The target is methionine adenosyltransferase from the spotted fever group, possibly a single domain of it.

Target sequence: MVFGYACNETDSFMPAPIYYAHLLMTRQVYLRKQNILSWLRPDAQSQVTLRYENNKPIAIDTVVLSTQHHPAIQQKDLIEAVMEEIIKQALPSNLLHKDTKYLINPTGRFL

Starting nanobody, numbered sequentially along the chain: DVQLVESGGGLVQPGGSLRLSCAASGFLGDIRFMGWFRQAPGKEREFIGAILWAGGETYYAVSEKGRFTISRDNSKNTLYLQMNSLRPEDTAVYYCAALKRLWRPGEPEYYDYWGQGTLVTVSS

Predicted structure:
């Protein structure tokens, strides 16, 4: 398994796990600035772990996404919005399997 | 289960001000945003702005700046739209709406509950 980590800073040309982590952060910035997820705050980070077979990515094993948010947002609502508008929209659906693990603000609230 | 009733519409001269109210009743525990929309004759329903119901933070359409202010009265479950410096092109039916989810408050097709609307006419 190979993992990539990103935070919401600019970057270019990188290995596939890091590229997918950057797609998540790029979308977080977009959704925040376009008021689609208006209660997001600037500080965010992500990590993507890929499963490889014969040197080709075959699945996303784990997605970790931590994002700062408005204090009134409860964890259940945060998870739902991040899944539907960030993760499922930014990552290739053919790599998101039923066994893919999703960890969204896993250490608790990020205010 | 949620009822929204707008009031405060009417005839106003250009440059005038008007304050619209939206009284919300029923079960509000699932409501995440309350929004204001308007629809001029022959046009599509247009997003004005929304308020994050739990926290009170407001968000406006990109095109809407400075003339309209959204607020709420926490004790009365009432949403307000203060409209200043009104122009004839502000003539429309104004709707309040409630959204049960935390994303895309600018997109009317996702709103779960709607009021019947209140007419605002700006004419000299």
């Amino acid at each position: 398994m190979v993992f990539g980590y990103a935070c919401n800073e600019t970057d270019s040309f990188m290995p596939a796990p890091i590229y997918y982590a950057h797609l998540l952060m790029t979308r977080q910035v977009y959704l925040r600035k376009q008021n689609i997820l208006s209660w997001l705050r600037p500080d965010a980070q992500s990590q993507v772990t890929l499963r490889y077979e014969n040197n080709k990515p075959i699945a996303i094993d784990t997605v970790v996404l931590s994002t700062q948010h408005h204090p009134a947002i409860q964890q259940k609502d945060l998870i739902e919005a991040v899944m539907e508008e960030i993760i499922k929209q930014a990552l290739p659906s053919n790599l998101l399997h039923k066994d893919t693990k999703y960890l969204i603000n896993p250490t608790g609230r990020f205010l | 289960d949620v009822q929204l009733v707008e009031s405060g519409g009417g005839l106003v001269q250009p440059g005038g001000s008007l304050r619209l109210s939206c009284a919300a009743s029923g079960f509000l525990g699932d409501i995440r945003f309350m929004g204001w929309f308007r629809q001029a004759p022959g046009k599509e329903r247009e997003f004005i702005g929304a308020i994050l119901w739990a926290g009170g933070e407001t968000y406006y359409a990109v095109s809407e700046k400075g003339r309209f202010t959204i607020s709420r009265d926490n004790s009365k479950n009432t949403l307000y739209l203060q409209m200043n410096s009104l122009r004839p092109e502000d003539t429309a039916v104004y709707y309040c709406a409630a959204l049960k989810r935390l994303w895309r408050p600018g997109e009317p097709e996702y709103y779960d509950y709607w009021g019947q609307g209140t007419l605002v006419t700006v004419s000299s």

Every structure and effect described here comes from comparing computed predictions, and none is measured.

## Tyrosine at 103

Does tyrosine in place of the binder's Trp103 damage the interface?

Result: Yes, predicted binding suffers. In the starting design, our first parent sequence, this CDR3 tryptophan rests against the target's Leu37 and the helix bearing Glu80, Ala81, Glu84 and Glu85, with a hydrogen bond to Glu85. With tyrosine, the binder has no reliable placement, perhaps because the smaller ring cannot span that surface. Trp103 stays.

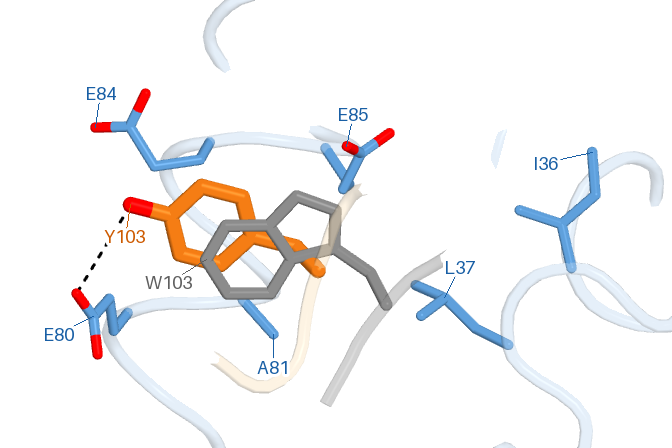
Tyrosine (orange) in place of Trp103 (gray), with target residues including Leu37, Glu80, Glu84 and Glu85 in blue. Only one of the repeated predictions is pictured each time, with dashes for its possible hydrogen bonds; the description keeps to bonds found in a majority of the models.

## Valine at 32

Would valine in place of the binder's Arg32 make a stronger or a weaker candidate?

Result: Weaker, the prediction suggests. Arg32, in CDR1, forms a salt bridge with the target's Asp77. Valine is short and uncharged, so it cannot supply that bridge, which may be why the mutant's position on the target becomes uncertain. The substitution is dropped.

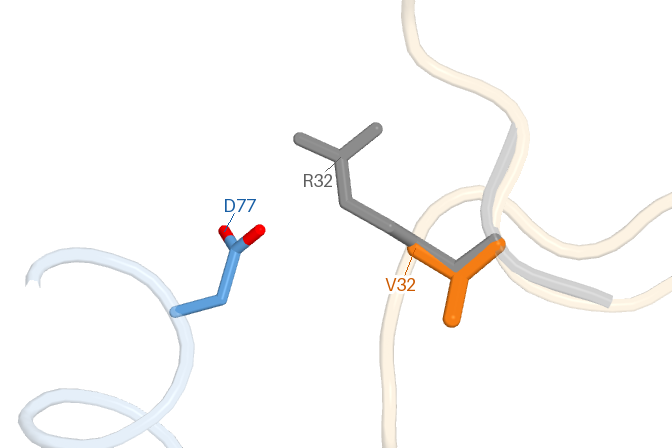
Valine in place of Arg32, overlaid on the parent's pose beside target Asp77.

## Tyrosine at 105

Consider tyrosine in place of the binder's Pro105: does binding drop?

Result: Yes, computed binding drops. This CDR3 proline only grazes the target's Asn35 and Ile36, yet the mutant has no dependable binding pose. Such light contacts explain little, though proline's rigid ring may help shape the loop. Proline is kept.

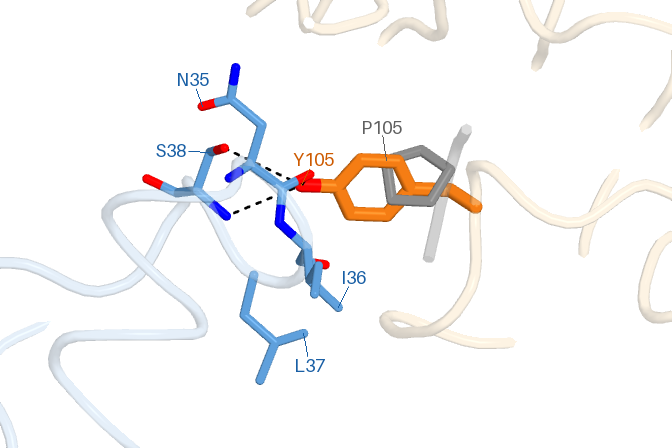
Tyrosine in place of Pro105, next to target Asn35, Ile36, Leu37 and Ser38.

## Tyrosine at 104

Is the nanobody with tyrosine in place of Arg104 a stronger binder?

Result: Yes, it is predicted to be stronger. Arg104, in CDR3, makes a salt bridge with the target's Glu85 but also sits near the target's positively charged Arg27. Tyrosine gives up the bridge, still lies against target Ile36 and Glu85, and keeps the hydrogen bond between its backbone and that of Ile36. Relief from repulsion, together with a broad ring for packing, plausibly outweighs the loss. Tyr104 joins the parent sequence.

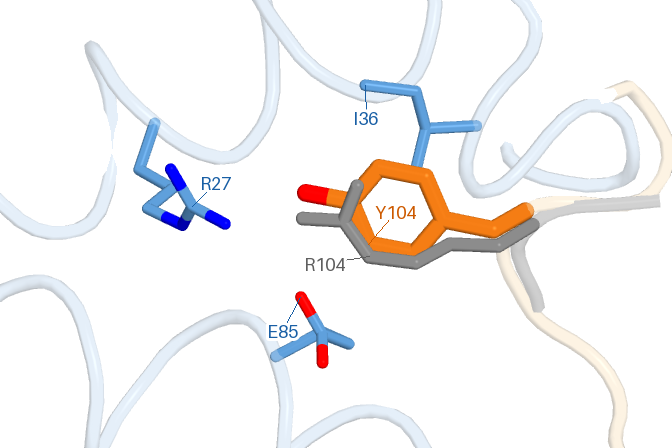
Tyrosine in place of Arg104, among target Arg27, Ile36 and Glu85.

## Arginine at 106

Suppose the binder has arginine in place of Gly106. Is binding predicted to drop?

Result: Yes, it is predicted to drop. This CDR3 glycine has no consistent contact with the target, so no lost interaction accounts for the mutant's uncertain placement. A long, charged side chain may be hard to accommodate here. The parent sequence is unchanged.

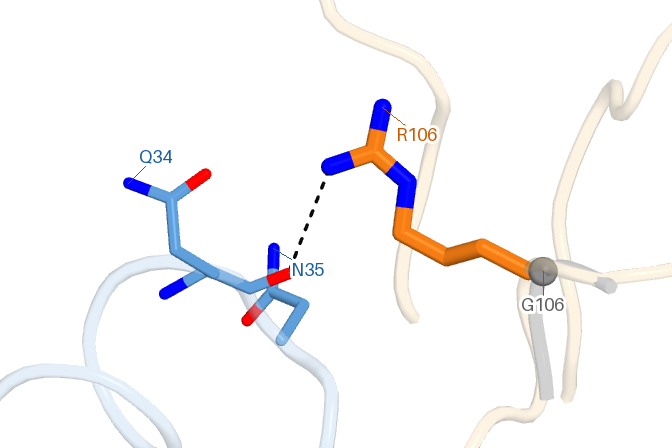
Arginine in place of Gly106, shown with target Gln34 and Asn35.

## Glutamine at 104

What is the effect of glutamine in place of the binder's Tyr104, in brief?

Result: Strongly negative, as modelled. Tyrosine leans on the target's Ile36 and Glu85 and shares a backbone hydrogen bond with Ile36, whereas the glutamine mutant finds no convincing pose. Glutamine is also neutral, so avoiding a positive charge appears insufficient, and the aromatic ring probably matters. Tyr104 stays.

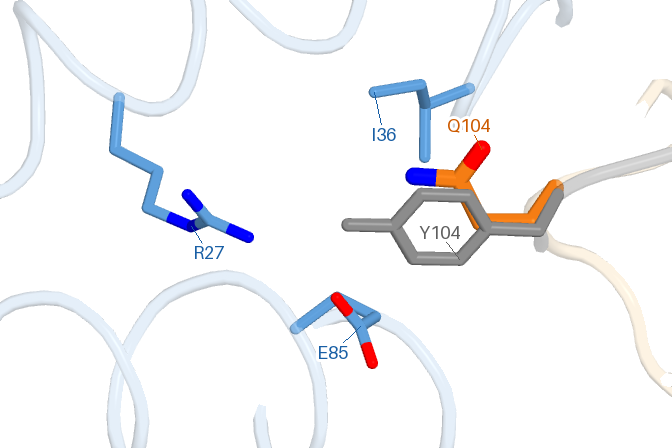
Glutamine in place of Tyr104, overlaid on the parent's pose with target Arg27, Ile36 and Glu85.

## Isoleucine at 52

Does isoleucine in place of the binder's Leu52 harm the interface?

Result: Yes, binding is expected to suffer badly. Leu52, in CDR2, nestles against His70 and Ile73 in a target loop. Isoleucine has the same size and a similar oily character, but the mutant cannot be placed with confidence. Branching closer to the backbone may spoil a fit that depends on shape. Leucine is retained.

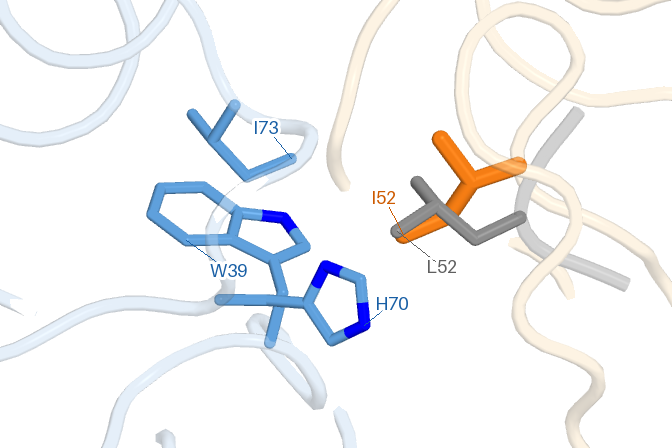
Isoleucine in place of Leu52, with target Trp39, His70 and Ile73.

## Proline at 102, arginine at 106

Would a binder with proline in place of Leu102 and arginine in place of Gly106 be a stronger or a weaker candidate?

Result: Far weaker, by prediction. Leu102, in CDR3, contacts the target's Trp39, Ile73 and Asp77, and its backbone hydrogen-bonds to Trp39, while Gly106 has no regular partner. The double mutant's pose is unresolved. Arg106 is already unfavorable alone, so the loss cannot all be assigned to proline. Neither substitution is kept.

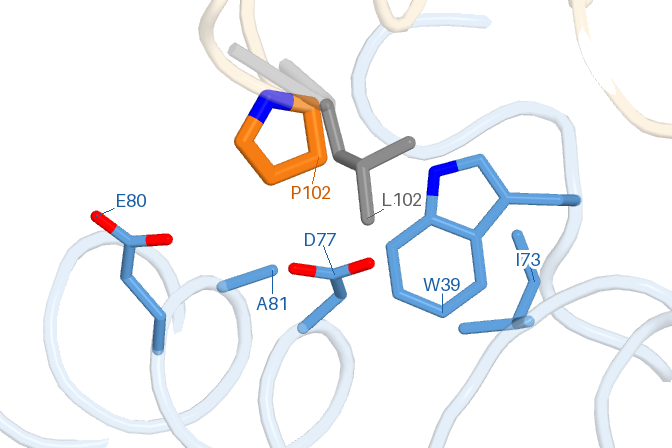
Proline in place of Leu102, overlaid on the parent's pose with target residues including Trp39, Ile73 and Asp77.

## Proline alone at 102

Take proline in place of the binder's Leu102 by itself: does binding drop?

Result: Yes, predicted binding drops, though less steeply than for the pair. Leucine's contacts with target Trp39, Ile73 and Asp77 again give way to an uncertain pose. Proline has a shorter reach, constrains the backbone and lacks an amide hydrogen, so it could disturb both the packing and the hydrogen bond to Trp39. Leu102 remains.

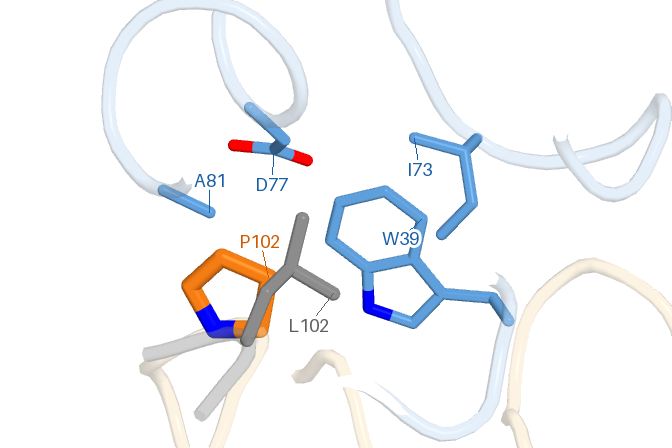
Proline in place of Leu102, near target Trp39, Ile73, Asp77 and Ala81.

## Tryptophan at 33

Is the nanobody with tryptophan in place of Phe33 a stronger binder?

Result: No, it is computed to be much weaker. Phe33, in CDR1, sets its ring against the target's Trp39. Tryptophan is aromatic too, but no trustworthy arrangement of the complex emerges, suggesting that its larger double ring does not fit the space. The parent sequence keeps phenylalanine.

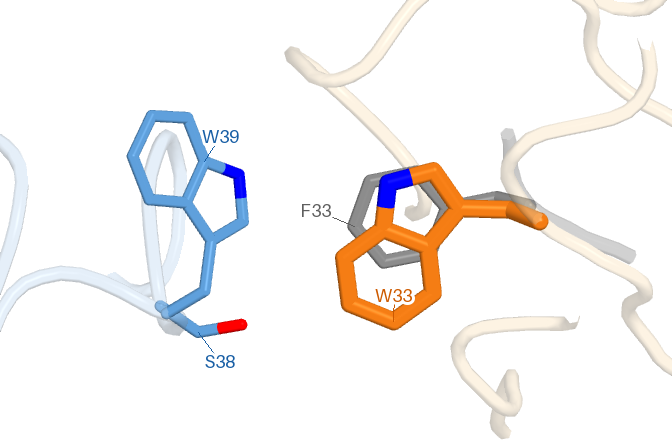
Tryptophan in place of Phe33, beside target Ser38 and Trp39.

## Asparagine at 57

Assume the binder carries asparagine in place of Glu57. Is binding predicted to fall?

Result: Yes, it is predicted to fall sharply. In the parent, this CDR2 glutamate forms a salt bridge with the target's Arg41 and both touches and hydrogen-bonds to the target's His70. Asparagine is shorter and neutral, and the mutant has no well-defined pose. The site probably needs glutamate's charge, its reach or both, and Glu57 stays.

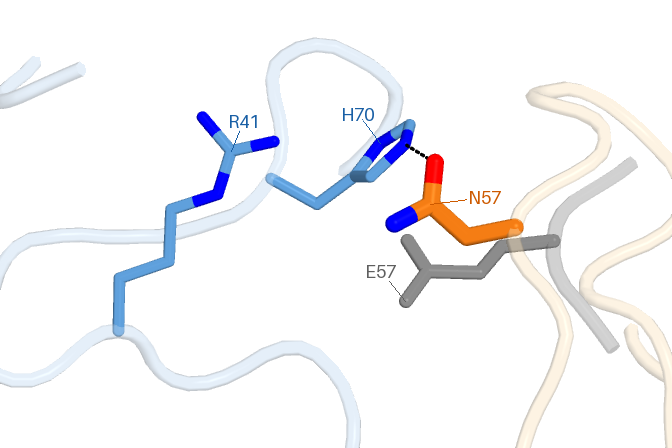
Asparagine in place of Glu57, with target Arg41 and His70.

## Lysine at 32

What is the predicted effect of lysine in place of the binder's Arg32?

Result: Positive. Lysine preserves the salt bridge to the target's Asp77, which valine could not make, so a positive charge seems to suit this position. Elsewhere, the binder's Glu57 loses its hydrogen bond to target His70. The contacts do not explain why lysine outranks arginine. Lys32 joins Tyr104 in the parent sequence.

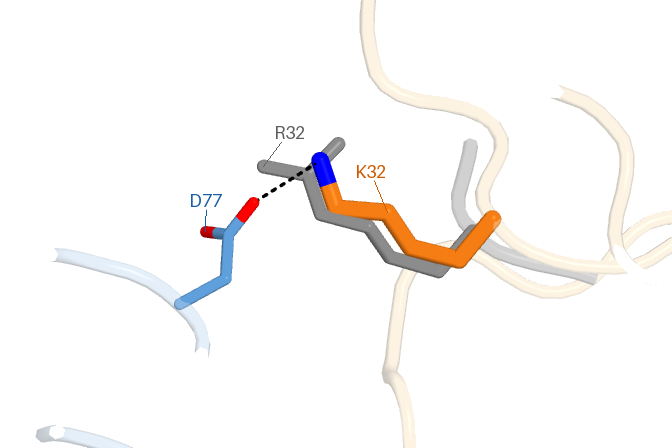
Lysine in place of Arg32, beside target Asp77.

## Arginine at 104

Does putting arginine back in place of the binder's Tyr104 damage the interface?

Result: Yes, modelled binding suffers. In this parent, tyrosine engages only the target's Ile36, through packing and a backbone hydrogen bond. Arginine keeps both and adds contact and a salt bridge with target Glu85, to which the binder's Trp103 also gains a hydrogen bond. But positive charge returns beside target Arg27, and that repulsion may cost more than the added bonds provide. Tyr104 is retained.

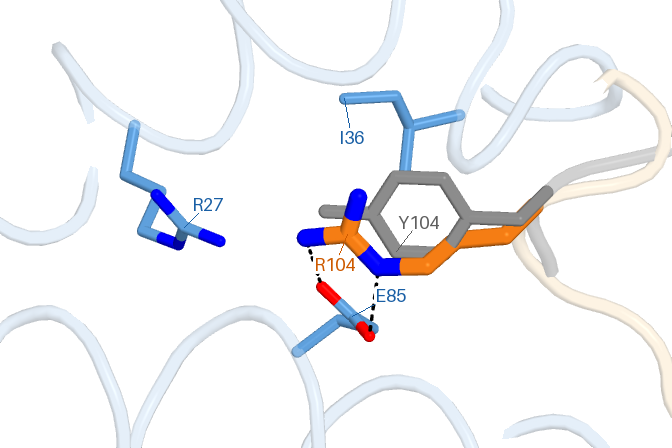
Arginine in place of Tyr104, among target Arg27, Ile36 and Glu85.

## Methionine at 106

Would methionine in place of the binder's Gly106 give a stronger or a weaker candidate?

Result: Stronger, according to the prediction. Where glycine makes no lasting contact, methionine settles against the target's Asn35 and Ile36, and the binder's Tyr104 regains its contact with target Glu85. Since arginine here ranks below glycine in an earlier parent, the benefit probably comes from a flexible, nonpolar side chain more than from length alone. Met106 enters the parent sequence.

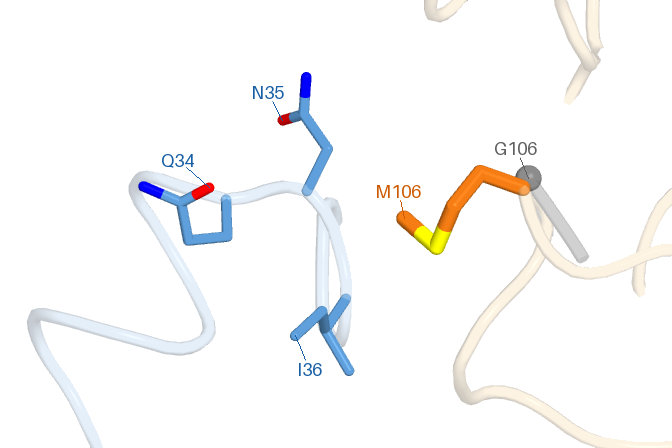
Methionine in place of Gly106, with target Gln34, Asn35 and Ile36.

## Leucine at 105

Judge the mutant with leucine in place of the binder's Pro105: does binding drop?

Result: Yes, predicted binding drops steeply. Pro105 now rests against the target's Ile36. Leucine could in principle offer similar nonpolar contact, yet the binder's placement becomes unreliable. With tyrosine also unfavorable here, proline's hold on the shape of CDR3 is a reasonable explanation. Pro105 stays.

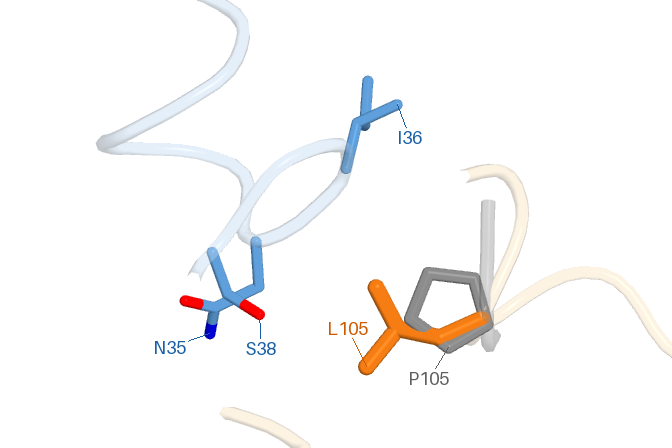
Leucine in place of Pro105, near target Asn35, Ile36 and Ser38.

## Leucine at 33, phenylalanine at 103

Is the nanobody with leucine in place of Phe33 and phenylalanine in place of Trp103 a stronger binder?

Result: No, it is expected to be far weaker. In the parent, Phe33 meets the target's Trp39, and Trp103 covers the target's Glu80, Ala81, Glu84 and Glu85. The mutant has no clear pose. Both substitutions shrink a side chain and may leave gaps, but their separate shares of the loss are unknown. Neither is carried forward.

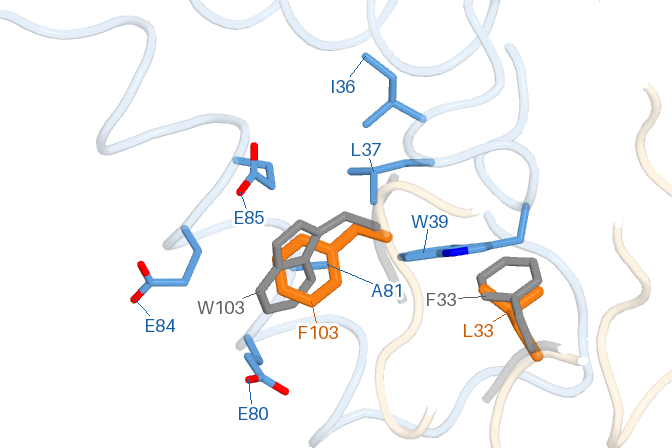
Phenylalanine in place of Trp103 and leucine in place of Phe33, with target residues including Trp39, Glu80, Glu84 and Glu85.

## Arginine at 59, lysine at 101

Suppose the binder has arginine in place of Tyr59 and lysine in place of Arg101. Is binding predicted to drop?

Result: No, it is predicted to rise. Tyr59, in CDR2, touches the target's Ser38. Arginine keeps that contact and also reaches target Asn35, lying against it and forming a hydrogen bond, although it comes near the like charge of target Arg41. At position 101 in CDR3, neither arginine nor lysine consistently meets the target. The new contacts are at 59, but neither substitution is tested alone, so the gain belongs to the pair. Both are kept.

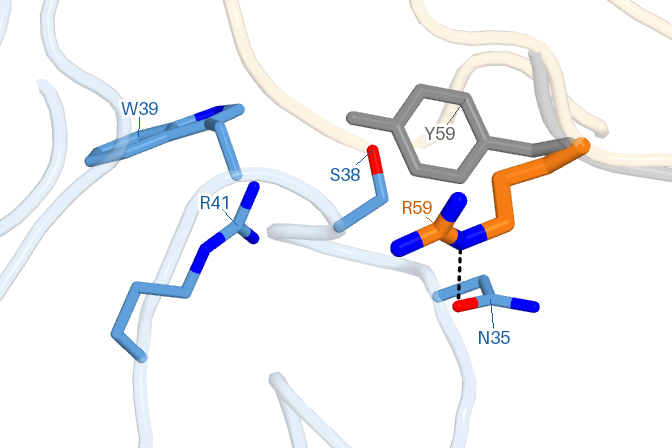
Arginine in place of Tyr59, with target Asn35, Ser38, Trp39 and Arg41.

## What the predictions favor

The best design in the series carries Lys32, Arg59, Lys101, Tyr104 and Met106. It ranks far above the start, and its interface is predicted with confidence.

Final sequence: DVQLVESGGGLVQPGGSLRLSCAASGFLGDIKFMGWFRQAPGKEREFIGAILWAGGETRYAVSEKGRFTISRDNSKNTLYLQMNSLRPEDTAVYYCAALKKLWYPMEPEYYDYWGQGTLVTVSS

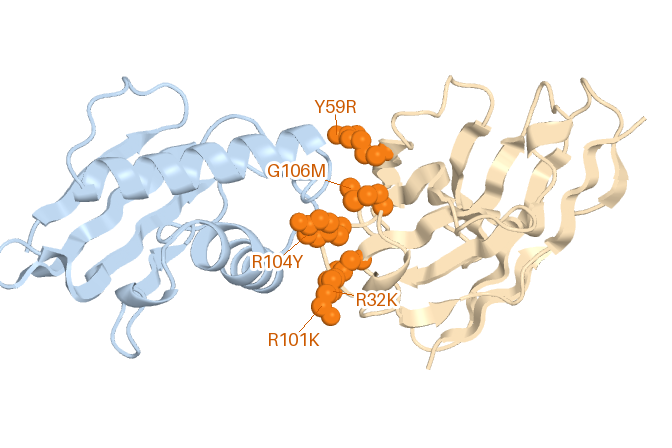
The whole final complex, with the target in pale blue, the binder in pale orange and side chains that differ from the start as orange spheres.

The predictions favor a binder whose CDR3 presents aromatic and nonpolar side chains. Leu102 fits against the target's Trp39, Ile73 and Asp77, and the large ring of Trp103 covers the acidic target helix from Glu80 to Glu85. The binder's Tyr104, Pro105 and Met106 gather around target Ile36, supplying a neutral ring, a rigid backbone and a flexible nonpolar chain. Backbone hydrogen bonds from positions 102 and 104 tie this loop to target Trp39 and Ile36.

Outside CDR3, the favored binder has a positive charge at 32, preferably lysine, for target Asp77, and glutamate at 57 for target Arg41. Leucine at 52 suits the target's Trp39, His70 and Ile73. Arg59, tested only alongside Lys101, adds a hydrogen bond to target Asn35. Phenylalanine remains the best-supported choice at 33, although it is not among the final design's main contacts.

The predictions argue against arginine at binder positions 104 or 106, glutamine at 104, proline at 102, a smaller ring at 103 and a bulky replacement for Pro105. They also disfavor short, neutral side chains at 32 and 57. Even conservative substitutions call for care, since isoleucine at 52 and tryptophan at 33 each bring a large predicted loss.